Substitutions in a 63-residue minibinder against an HTH dtxR-type domain-containing protein from Bacillota

Target, HTH dtxR-type domain-containing protein: MKQKKTVEDYLKAIYTISKRKKVHGADIAAELKVSRPTVSVALRVLSEEGYLFLDDKTREVHLTDRGNEIAEEICERHDTVRKLLVGLGVDEETASADACEIEHLISAESYEAFKALIRSKK
Starting design, minibinder: NIYRKLFYFEKIKELIEEAKKGSGEKSREALRLFDEFLERVENGDVSDDDFEEAYYEIKRVLA

Predicted structure:
Amino acid sequence: MKQKKTVEDYLKAIYTISKRKKVHGADIAAELKVSRPTVSVALRVLSEEGYLFLDDKTREVHLTDRGNEIAEEICERHDTVRKLLVGLGVDEETASADACEIEHLISAESYEAFKALIRSKK
Amino acid sequence: NIYRKLFYFEKIKELIEEAKKGSGEKSREALRLFDEFLERVENGDVSDDDFEEAYYEIKRVLA
């Protein structure tokens, strides 16, 4: 579902940005290439559903434990798929773009198979 | 339901892009309604039904 990918992309973006700076709506808008009003609505909706919260004064974005767990899983899936594709000879830019789509679509069964394949090669 | 809210918000954005291409009272009213909706969302005063209602209200104005 497109909306599932949207939710997971926001959580992944917030997680990724937080490793290098405090996260605000402008950072997310730049990362995802969407308008500031779009980010504002998404953040409010995600906050109401318990994935993140906004500091009322600074507007800094913080993942809840639930949001962080989802973001970590998506990042792991991204990394696994990207490494697999690069290892098969796919260009890094192509591998990253494809991983960004596959990470939301792939079943748990198929993902575990991908992880097992990577482990067997190391 | 987060997925329902996001679904209708995408639909609203599509209508607003159409409204921005036009001129006249219908377009101005749609944009005004959109601004009001954004303010309500920012204030945390919107439900699933509010997203759907905003979509149909803006759609009707542009009809």

The site on the target is built mainly from two helical stretches. One runs from Lys2 to Val7 near the start of the chain, and the other from Pro37 to Glu49. Met1 and Tyr51, both in loops, and Arg59, in a strand, complete it. Its character changes from place to place: Val7, Val41, Val45 and Leu46 offer nonpolar surface, Arg44 and Arg59 carry positive charge, and Glu48 and Glu49 carry negative charge.

The starting design is a three-helix protein. From its helix 1, Ile2 sits against target Val7, Val45, Leu46, Glu49 and Tyr51, while Tyr3 covers Gln3, Lys4 and Val7. Further along, Phe9 rests on target Thr38 and Val41, and Lys5 forms a salt bridge with Glu48. Helix 2 supplies Val41 and Glu42, the latter pairing with target Arg59, and helix 3 supplies Phe51. The structures and binding effects described here were all calculated; none was measured. Each design was compared with the incumbent, the best design at that point.

1. Design 1 carried one substitution, binder Phe51 to Ala. Phe51 sits on helix 3, where its ring packed against target Val41 and Val45. The design is predicted to bind far worse, and the incumbent stayed in place. The model gave no dependable placement for Ala51, so its contacts cannot be described. Alanine is nonpolar but small, and it probably leaves much of the space beside the two valines unfilled.

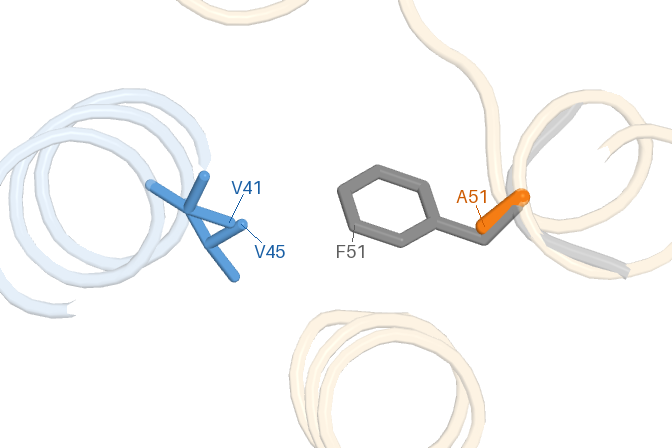
Binder Phe51 to Ala, laid onto the earlier design's pose, with the old side chain in gray, the new one in orange, and target Val41 and Val45 in blue. The close-ups each come from a single predicted structure, whose polar contacts are dashed; only those that persist from model to model count as bonds in the text.

2. Design 2 changed binder Leu38 to Ala. Leu38 lies on helix 2 and made only light contact with target Pro37 and Val41. Predicted binding is greatly reduced, so the change was dropped. No trustworthy pose came with it. The loss is larger than such slight contacts would suggest. Leucine's bulk may also matter within the binder itself, though the contacts cannot show this.

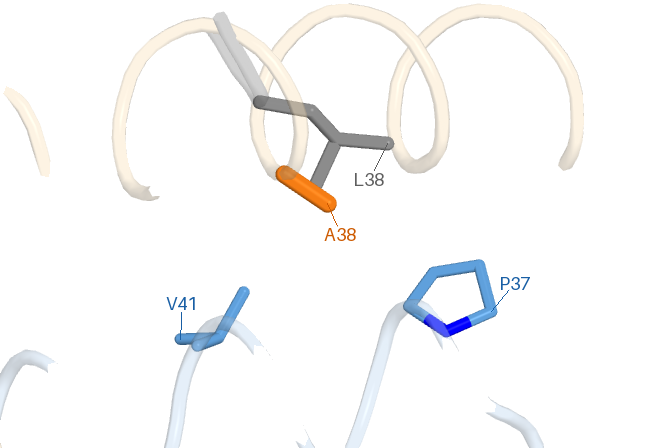
Binder Leu38 to Ala, drawn with target Pro37 and Val41.

3. Design 3 replaced binder Phe34 with Tyr, also on helix 2. Phe34 had no steady contact with the target. The substitution is expected to help, and Tyr34 was carried forward in the new incumbent. In the model, the tyrosine just reaches target Pro37. Tyrosine keeps the aromatic ring and adds a polar hydroxyl, which may suit the edge of an interface, but so light a touch does not fully explain the gain.

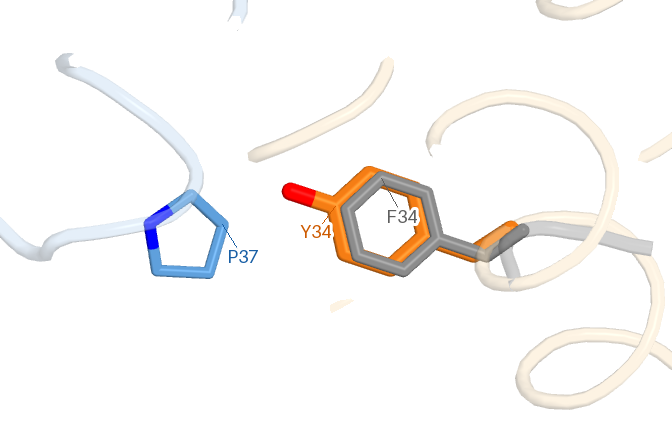
Binder Phe34 to Tyr, drawn with target Pro37.

4. Design 4 took binder Lys59 to Glu, reversing the charge at a helix 3 position that had no steady contact with the target. Predicted binding is essentially unchanged, and the incumbent was kept. Glu59 made no steady contact either. A charge swap away from the target surface would be expected to matter little, and that fits the result.

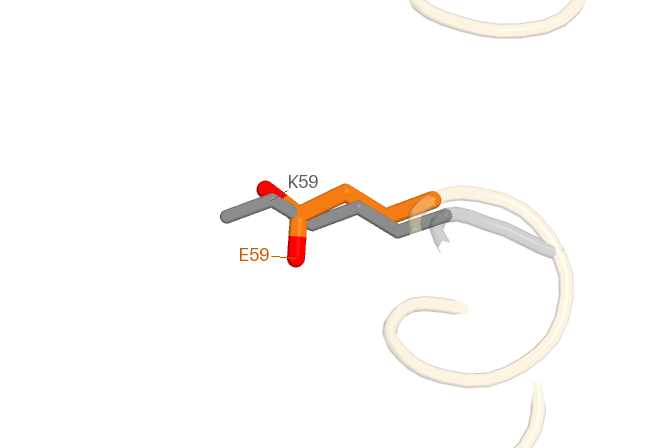
Binder Lys59 to Glu, with no target residue close enough to be drawn.

5. Design 5 paired two substitutions near the start of helix 1, binder Ile2 to Leu and Tyr3 to Thr. Ile2 packed on target Val7, Val45, Leu46, Glu49 and Tyr51, and Tyr3 on Gln3, Lys4 and Val7. The pair is predicted to bind far worse and was set aside. Neither new side chain could be placed with confidence. Threonine lacks the broad aromatic face of tyrosine, which may have cost contact at position 3, but the design does not separate that from the change at position 2.

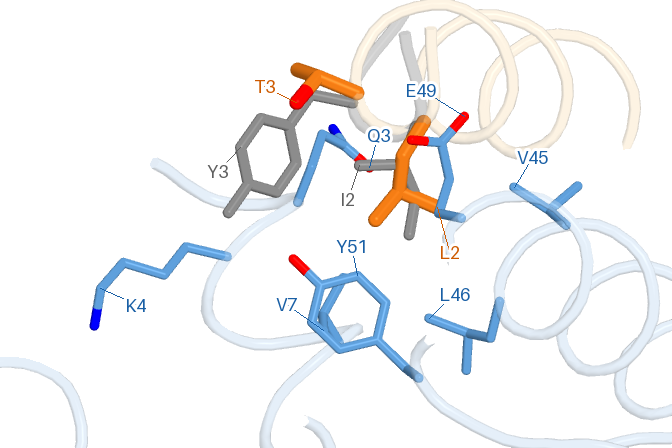
Binder Ile2 to Leu and Tyr3 to Thr, drawn with target Gln3, Lys4, Val7, Val45, Leu46, Glu49 and Tyr51.

6. Design 6 combined binder Leu6 to Ala with Glu42 to Gln. Leu6, on helix 1, packed on target Gln3. Glu42, on helix 2, had a hydrogen bond to Ser40, a backbone hydrogen bond to Arg44 and a salt bridge with Arg59. Together the substitutions are expected to hurt badly, and neither was kept. The new contacts could not be modelled reliably. Glutamine is neutral and cannot form a salt bridge with an arginine, while alanine offers less nonpolar surface than leucine; either change, or both, could be responsible.

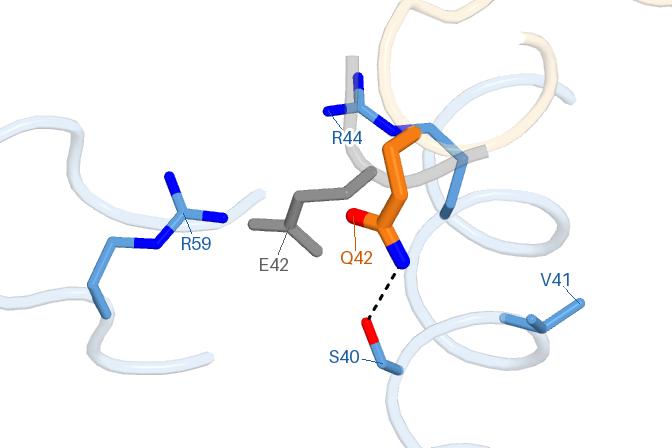
Binder Glu42 to Gln, drawn with target Ser40, Val41, Arg44 and Arg59.

7. Design 7 joined binder Ile2 to Leu with Leu38 to Phe. Ile2 still held its nonpolar spot against target Val7, Val45, Leu46, Glu49 and Tyr51, and Leu38 now packed on Pro37. This design, too, is predicted to bind far worse, leaving the incumbent as it was. No firm pose was obtained for either residue. Phenylalanine is larger than leucine and may not fit at position 38, but the simultaneous change at position 2 keeps the cause open.

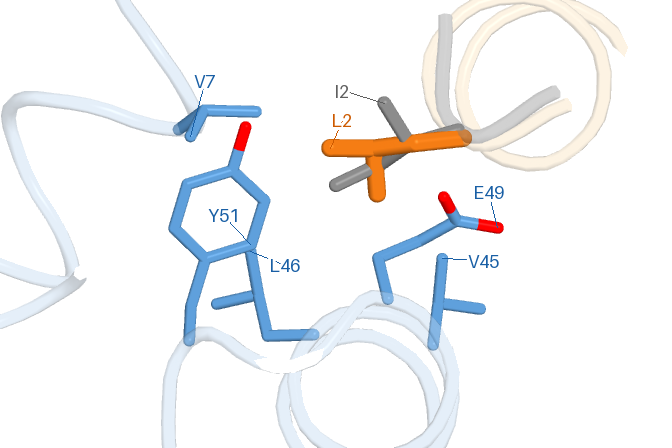
Binder Ile2 to Leu, drawn with target Val7, Val45, Leu46, Glu49 and Tyr51.

8. Design 8 changed binder Asn1 to Lys. Asn1 sits in the loop before helix 1 and had no steady contact with the target. Predicted binding is reduced, though not drastically, and asparagine was retained. Lys1 came lightly against target Glu49, an oppositely charged partner that might have been expected to help. Elsewhere, binder Leu6 gained packing on Val45, and binder Val41 lost its backbone hydrogen bond to Arg44. These mixed shifts do not clearly explain the decline.

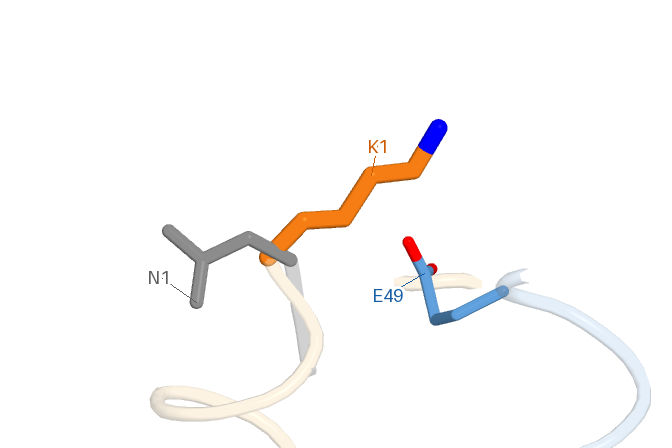
Binder Asn1 to Lys, drawn with target Glu49.

9. Design 9 altered two helix 2 residues, binder Leu38 to Val and Val41 to Leu. Leu38 packed on target Pro37. Val41 packed on target Val41 and Arg44, and also made a backbone hydrogen bond to Arg44. The combination is predicted to bind far worse, so both original residues stayed. Its contacts could not be assigned with any certainty. All four side chains are nonpolar, so a change in size or shape is the likelier problem, at one position or both.

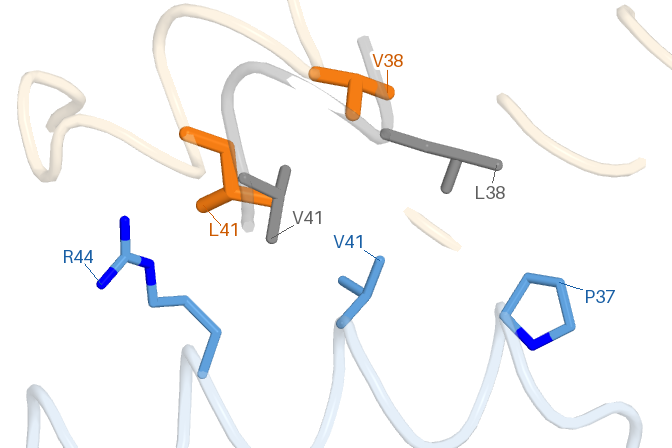
Binder Leu38 to Val and Val41 to Leu, drawn with target Pro37, Val41 and Arg44.

10. Design 10 made a single substitution, binder Phe9 to Met. Phe9 is on helix 1, with its ring against target Thr38 and Val41. The change is expected to hurt severely, and phenylalanine was kept. Met9 had no dependable modelled position. Methionine is nonpolar and fairly large but has no ring, so the loss hints that an aromatic side chain is valuable here.

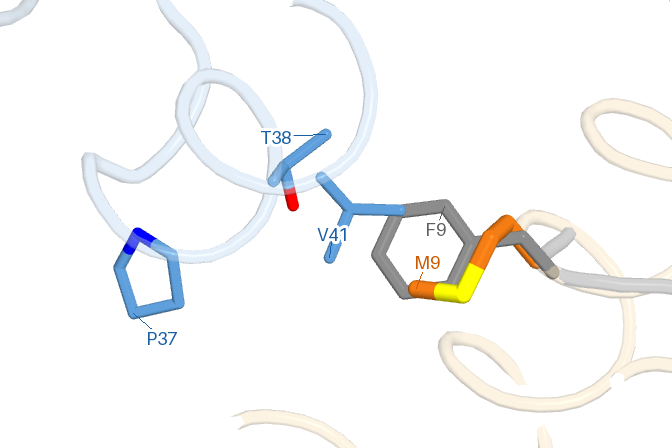
Binder Phe9 to Met, drawn with target Pro37, Thr38 and Val41.

11. Design 11 brought together binder Ile2 to Phe and Val46 to Ile. Ile2 packed on target Val7, Val45, Leu46, Glu49 and Tyr51, while Val46, in the loop between helices 2 and 3, only grazed Glu48. Predicted binding is much reduced, and the incumbent held. Here the model did give contacts. Phe2 kept all of its predecessor's partners except Leu46, and Ile46 packed on Arg44 and Glu48. Binder Leu6 gained packing on Val45, but binder Lys13 lost its hydrogen bond to Thr38. So much contact survived that the size of the loss remains unexplained.

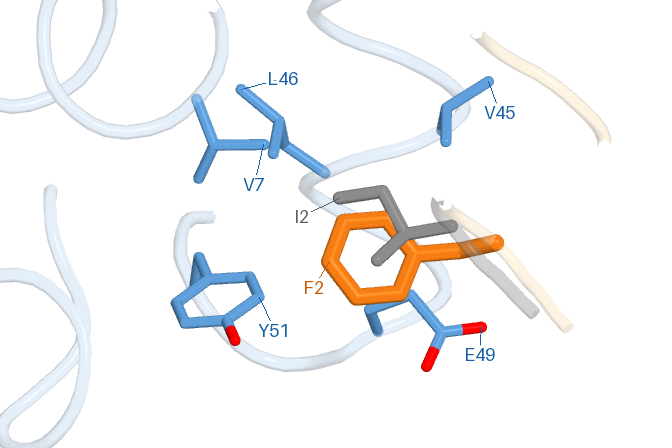
Binder Ile2 to Phe, drawn with target Val7, Val45, Leu46, Glu49 and Tyr51.

12. Design 12 exchanged ring types at two helix 1 positions, binder Tyr3 to Phe and Phe9 to Tyr. Tyr3 packed on target Gln3, Lys4 and Val7, and Phe9 on Thr38 and Val41. The pair is predicted to bind far worse and went no further. Both new residues kept the same packing partners, although binder Val41 lost its backbone hydrogen bond to Arg44. One hydroxyl was removed and another added, so polarity may be the issue, but the design cannot show at which position.

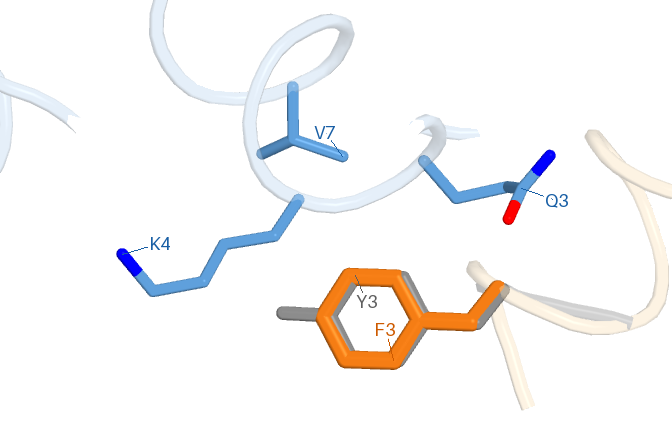
Binder Tyr3 to Phe, drawn with target Gln3, Lys4 and Val7.

13. Design 13 enlarged one helix 1 side chain, binder Leu6 to Phe. Leu6 had packed on target Gln3 alone. Predicted binding is improved, and Phe6 joined Tyr34 in the new incumbent. The ring now packed on Gln3, Thr6, Val7, Ala42, Val45 and Leu46. Binder Glu42 added a salt bridge with Arg44, while binder Ile2 gave up Leu46 and binder Val41 its backbone hydrogen bond to Arg44. The larger nonpolar side chain probably helped by covering more of this mostly nonpolar patch.

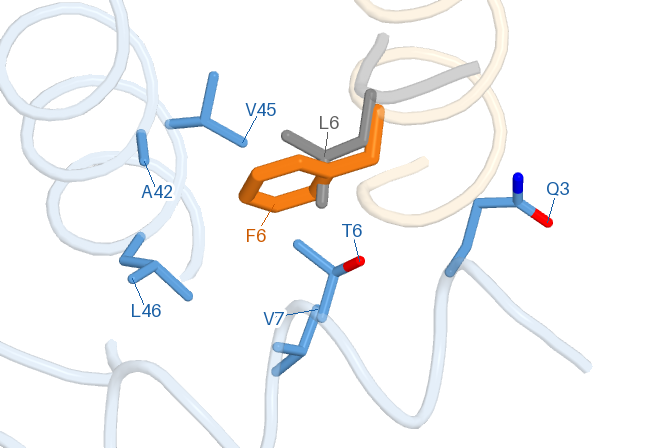
Binder Leu6 to Phe, drawn with target Gln3, Thr6, Val7, Ala42, Val45 and Leu46.

14. Design 14 placed tyrosine at two neighboring positions, binder Asn1 to Tyr and Ile2 to Tyr. Asn1 had no steady contact, and Ile2 packed on target Val7, Val45, Glu49 and Tyr51. The design is predicted to bind far worse, and neither tyrosine was adopted. No reliable pose emerged. Tyrosine is bulkier and more polar than isoleucine, which may be a poor match for the space at position 2, but the change at position 1 could also have contributed.

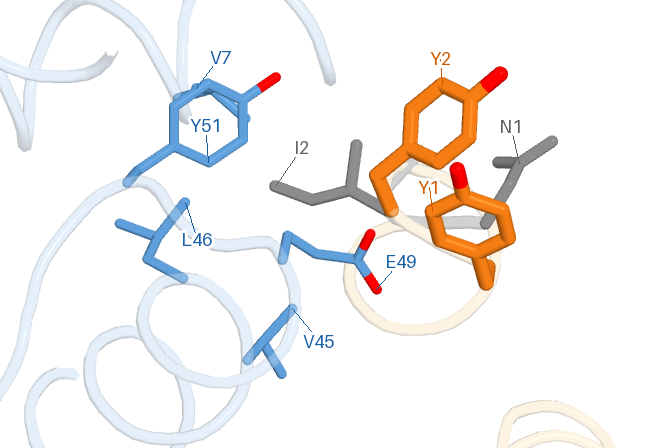
Binder Asn1 to Tyr and Ile2 to Tyr, drawn with target Val7, Val45, Leu46, Glu49 and Tyr51.

15. Design 15 tested a charged residue at position 6, binder Phe6 to Lys. Phe6 packed on target Gln3, Thr6, Val7, Ala42, Val45 and Leu46. The substitution is expected to hurt greatly, so phenylalanine remained. Lys6 could not be placed with confidence. A positive charge is a poor match for the nonpolar surface that the ring had covered, and this probably accounts for the loss.

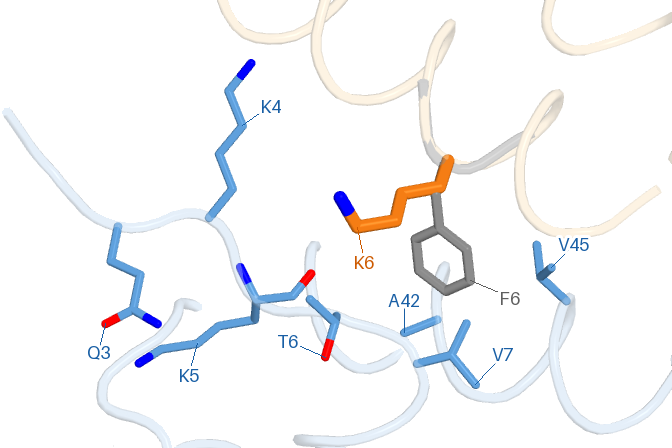
Binder Phe6 to Lys, drawn with target Gln3, Lys4, Lys5, Thr6, Val7, Ala42 and Val45.

16. Design 16 put threonine at two positions, binder Phe9 to Thr and Glu42 to Thr. Phe9 packed on target Thr38 and Val41. Glu42 had a hydrogen bond to Ser40, a backbone hydrogen bond to Arg44, and salt bridges with Arg44 and Arg59. Predicted binding falls a long way, and both threonines were rejected. Thr9 touched only Val41, and Thr42 kept only the backbone hydrogen bond. Binder Phe6 gained packing on Tyr10 and binder Val41 regained its backbone hydrogen bond to Arg44, while binder Val46 lost its packing on Glu48. The lost ring and the lost negative charge are both plausible causes, and they cannot be separated here.

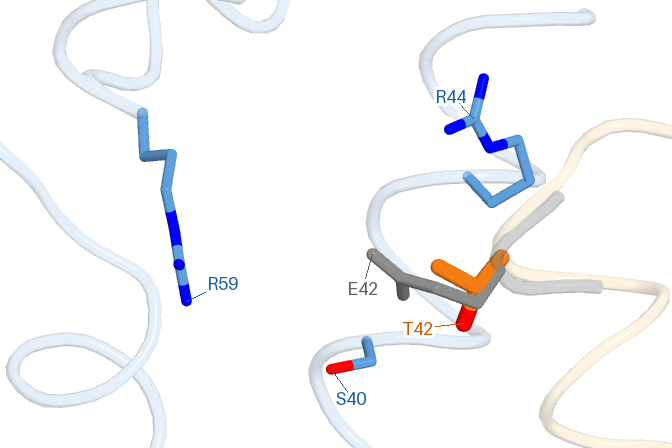
Binder Glu42 to Thr, drawn with target Ser40, Arg44 and Arg59.

17. Design 17 combined binder Phe7 to Tyr, on helix 1, with Val61 to Ala, on helix 3. Phe7 packed on target Gln3, and Val61 had no steady contact. The pair is predicted to bind better, and both substitutions entered the incumbent. Tyr7 still packed on Gln3, and Ala61 remained without steady contact. A tyrosine hydroxyl may suit the polar surroundings of a glutamine, but the contact list did not change and the gain cannot be assigned to either substitution.

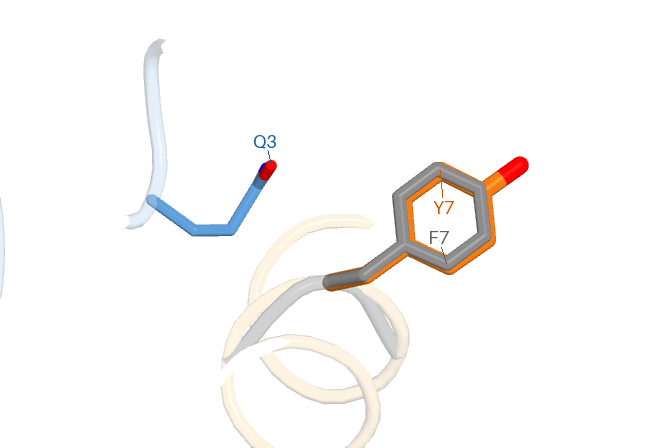
Binder Phe7 to Tyr, drawn with target Gln3.

18. Design 18 returned to helix 3 with binder Phe51 to Met. Phe51 packed on target Val41 and Val45. Predicted binding is improved, and Met51 was carried forward. The methionine itself touched the two valines only lightly. Around it, binder Lys5 gained packing on Glu49, Phe37 on Val41 and Val46 on Val45, while binder Ile2 gave up Val45. Methionine is nonpolar and flexible, and far larger than the alanine of the first design, so it may fill this space while letting its neighbors settle closer.

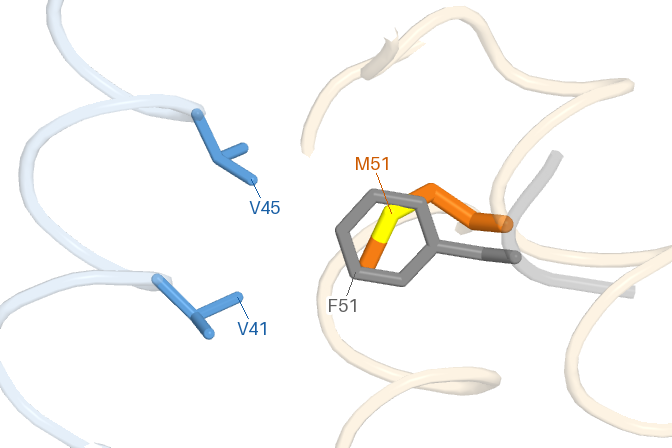
Binder Phe51 to Met, drawn with target Val41 and Val45.

Design 18 was the best overall, and it is predicted to bind far better than the starting design. It carries Phe6, Tyr7, Tyr34, Met51 and Ala61.

Best design: NIYRKFYYFEKIKELIEEAKKGSGEKSREALRLYDEFLERVENGDVSDDDMEEAYYEIKRALA

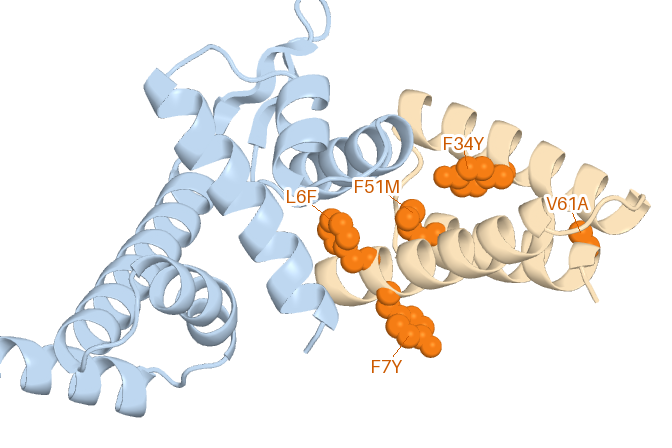
The whole final complex, with the target in pale blue, the binder in pale orange, and the side chains that differ from the start as orange spheres.

What this target wants from a binder, as far as the predictions show, is a nonpolar center with well-placed charges around it. They favor a large aromatic at binder position 6, over target Val7, Ala42, Val45 and Leu46; lysine there was strongly disfavored. Position 9 favors phenylalanine against Thr38 and Val41. Methionine alone failed there, while tyrosine and threonine failed only in pairs.

Position 2 favors isoleucine and position 3 tyrosine, but every alternative at either was tried alongside another change, so those preferences are less certain. Leucine looks right at position 38, since alanine alone was costly. Valine at position 41 was challenged only once, in a pair. Position 51 needs nonpolar bulk, with methionine favored over phenylalanine and alanine too small.

Charge should complement the target. Glutamate at position 42 faces Arg44 and Arg59, and both neutral replacements came with large predicted losses, though always beside a second substitution. Lys5 pairs with Glu49 in the best design. Binder Asp48, by contrast, lies close to Glu49, a like-charge contact that was never tested by substitution and would be worth examining. An opposite charge is no guarantee, however, as lysine at position 1 showed.

At the margins, the predictions favor tyrosine at position 34 and tolerate a charge reversal at position 59. Tyr7 and Ala61 are favored only as a pair. The things to avoid are a charge set against the nonpolar center, shortened side chains at positions 38 and 51, and the loss of the ring at position 9.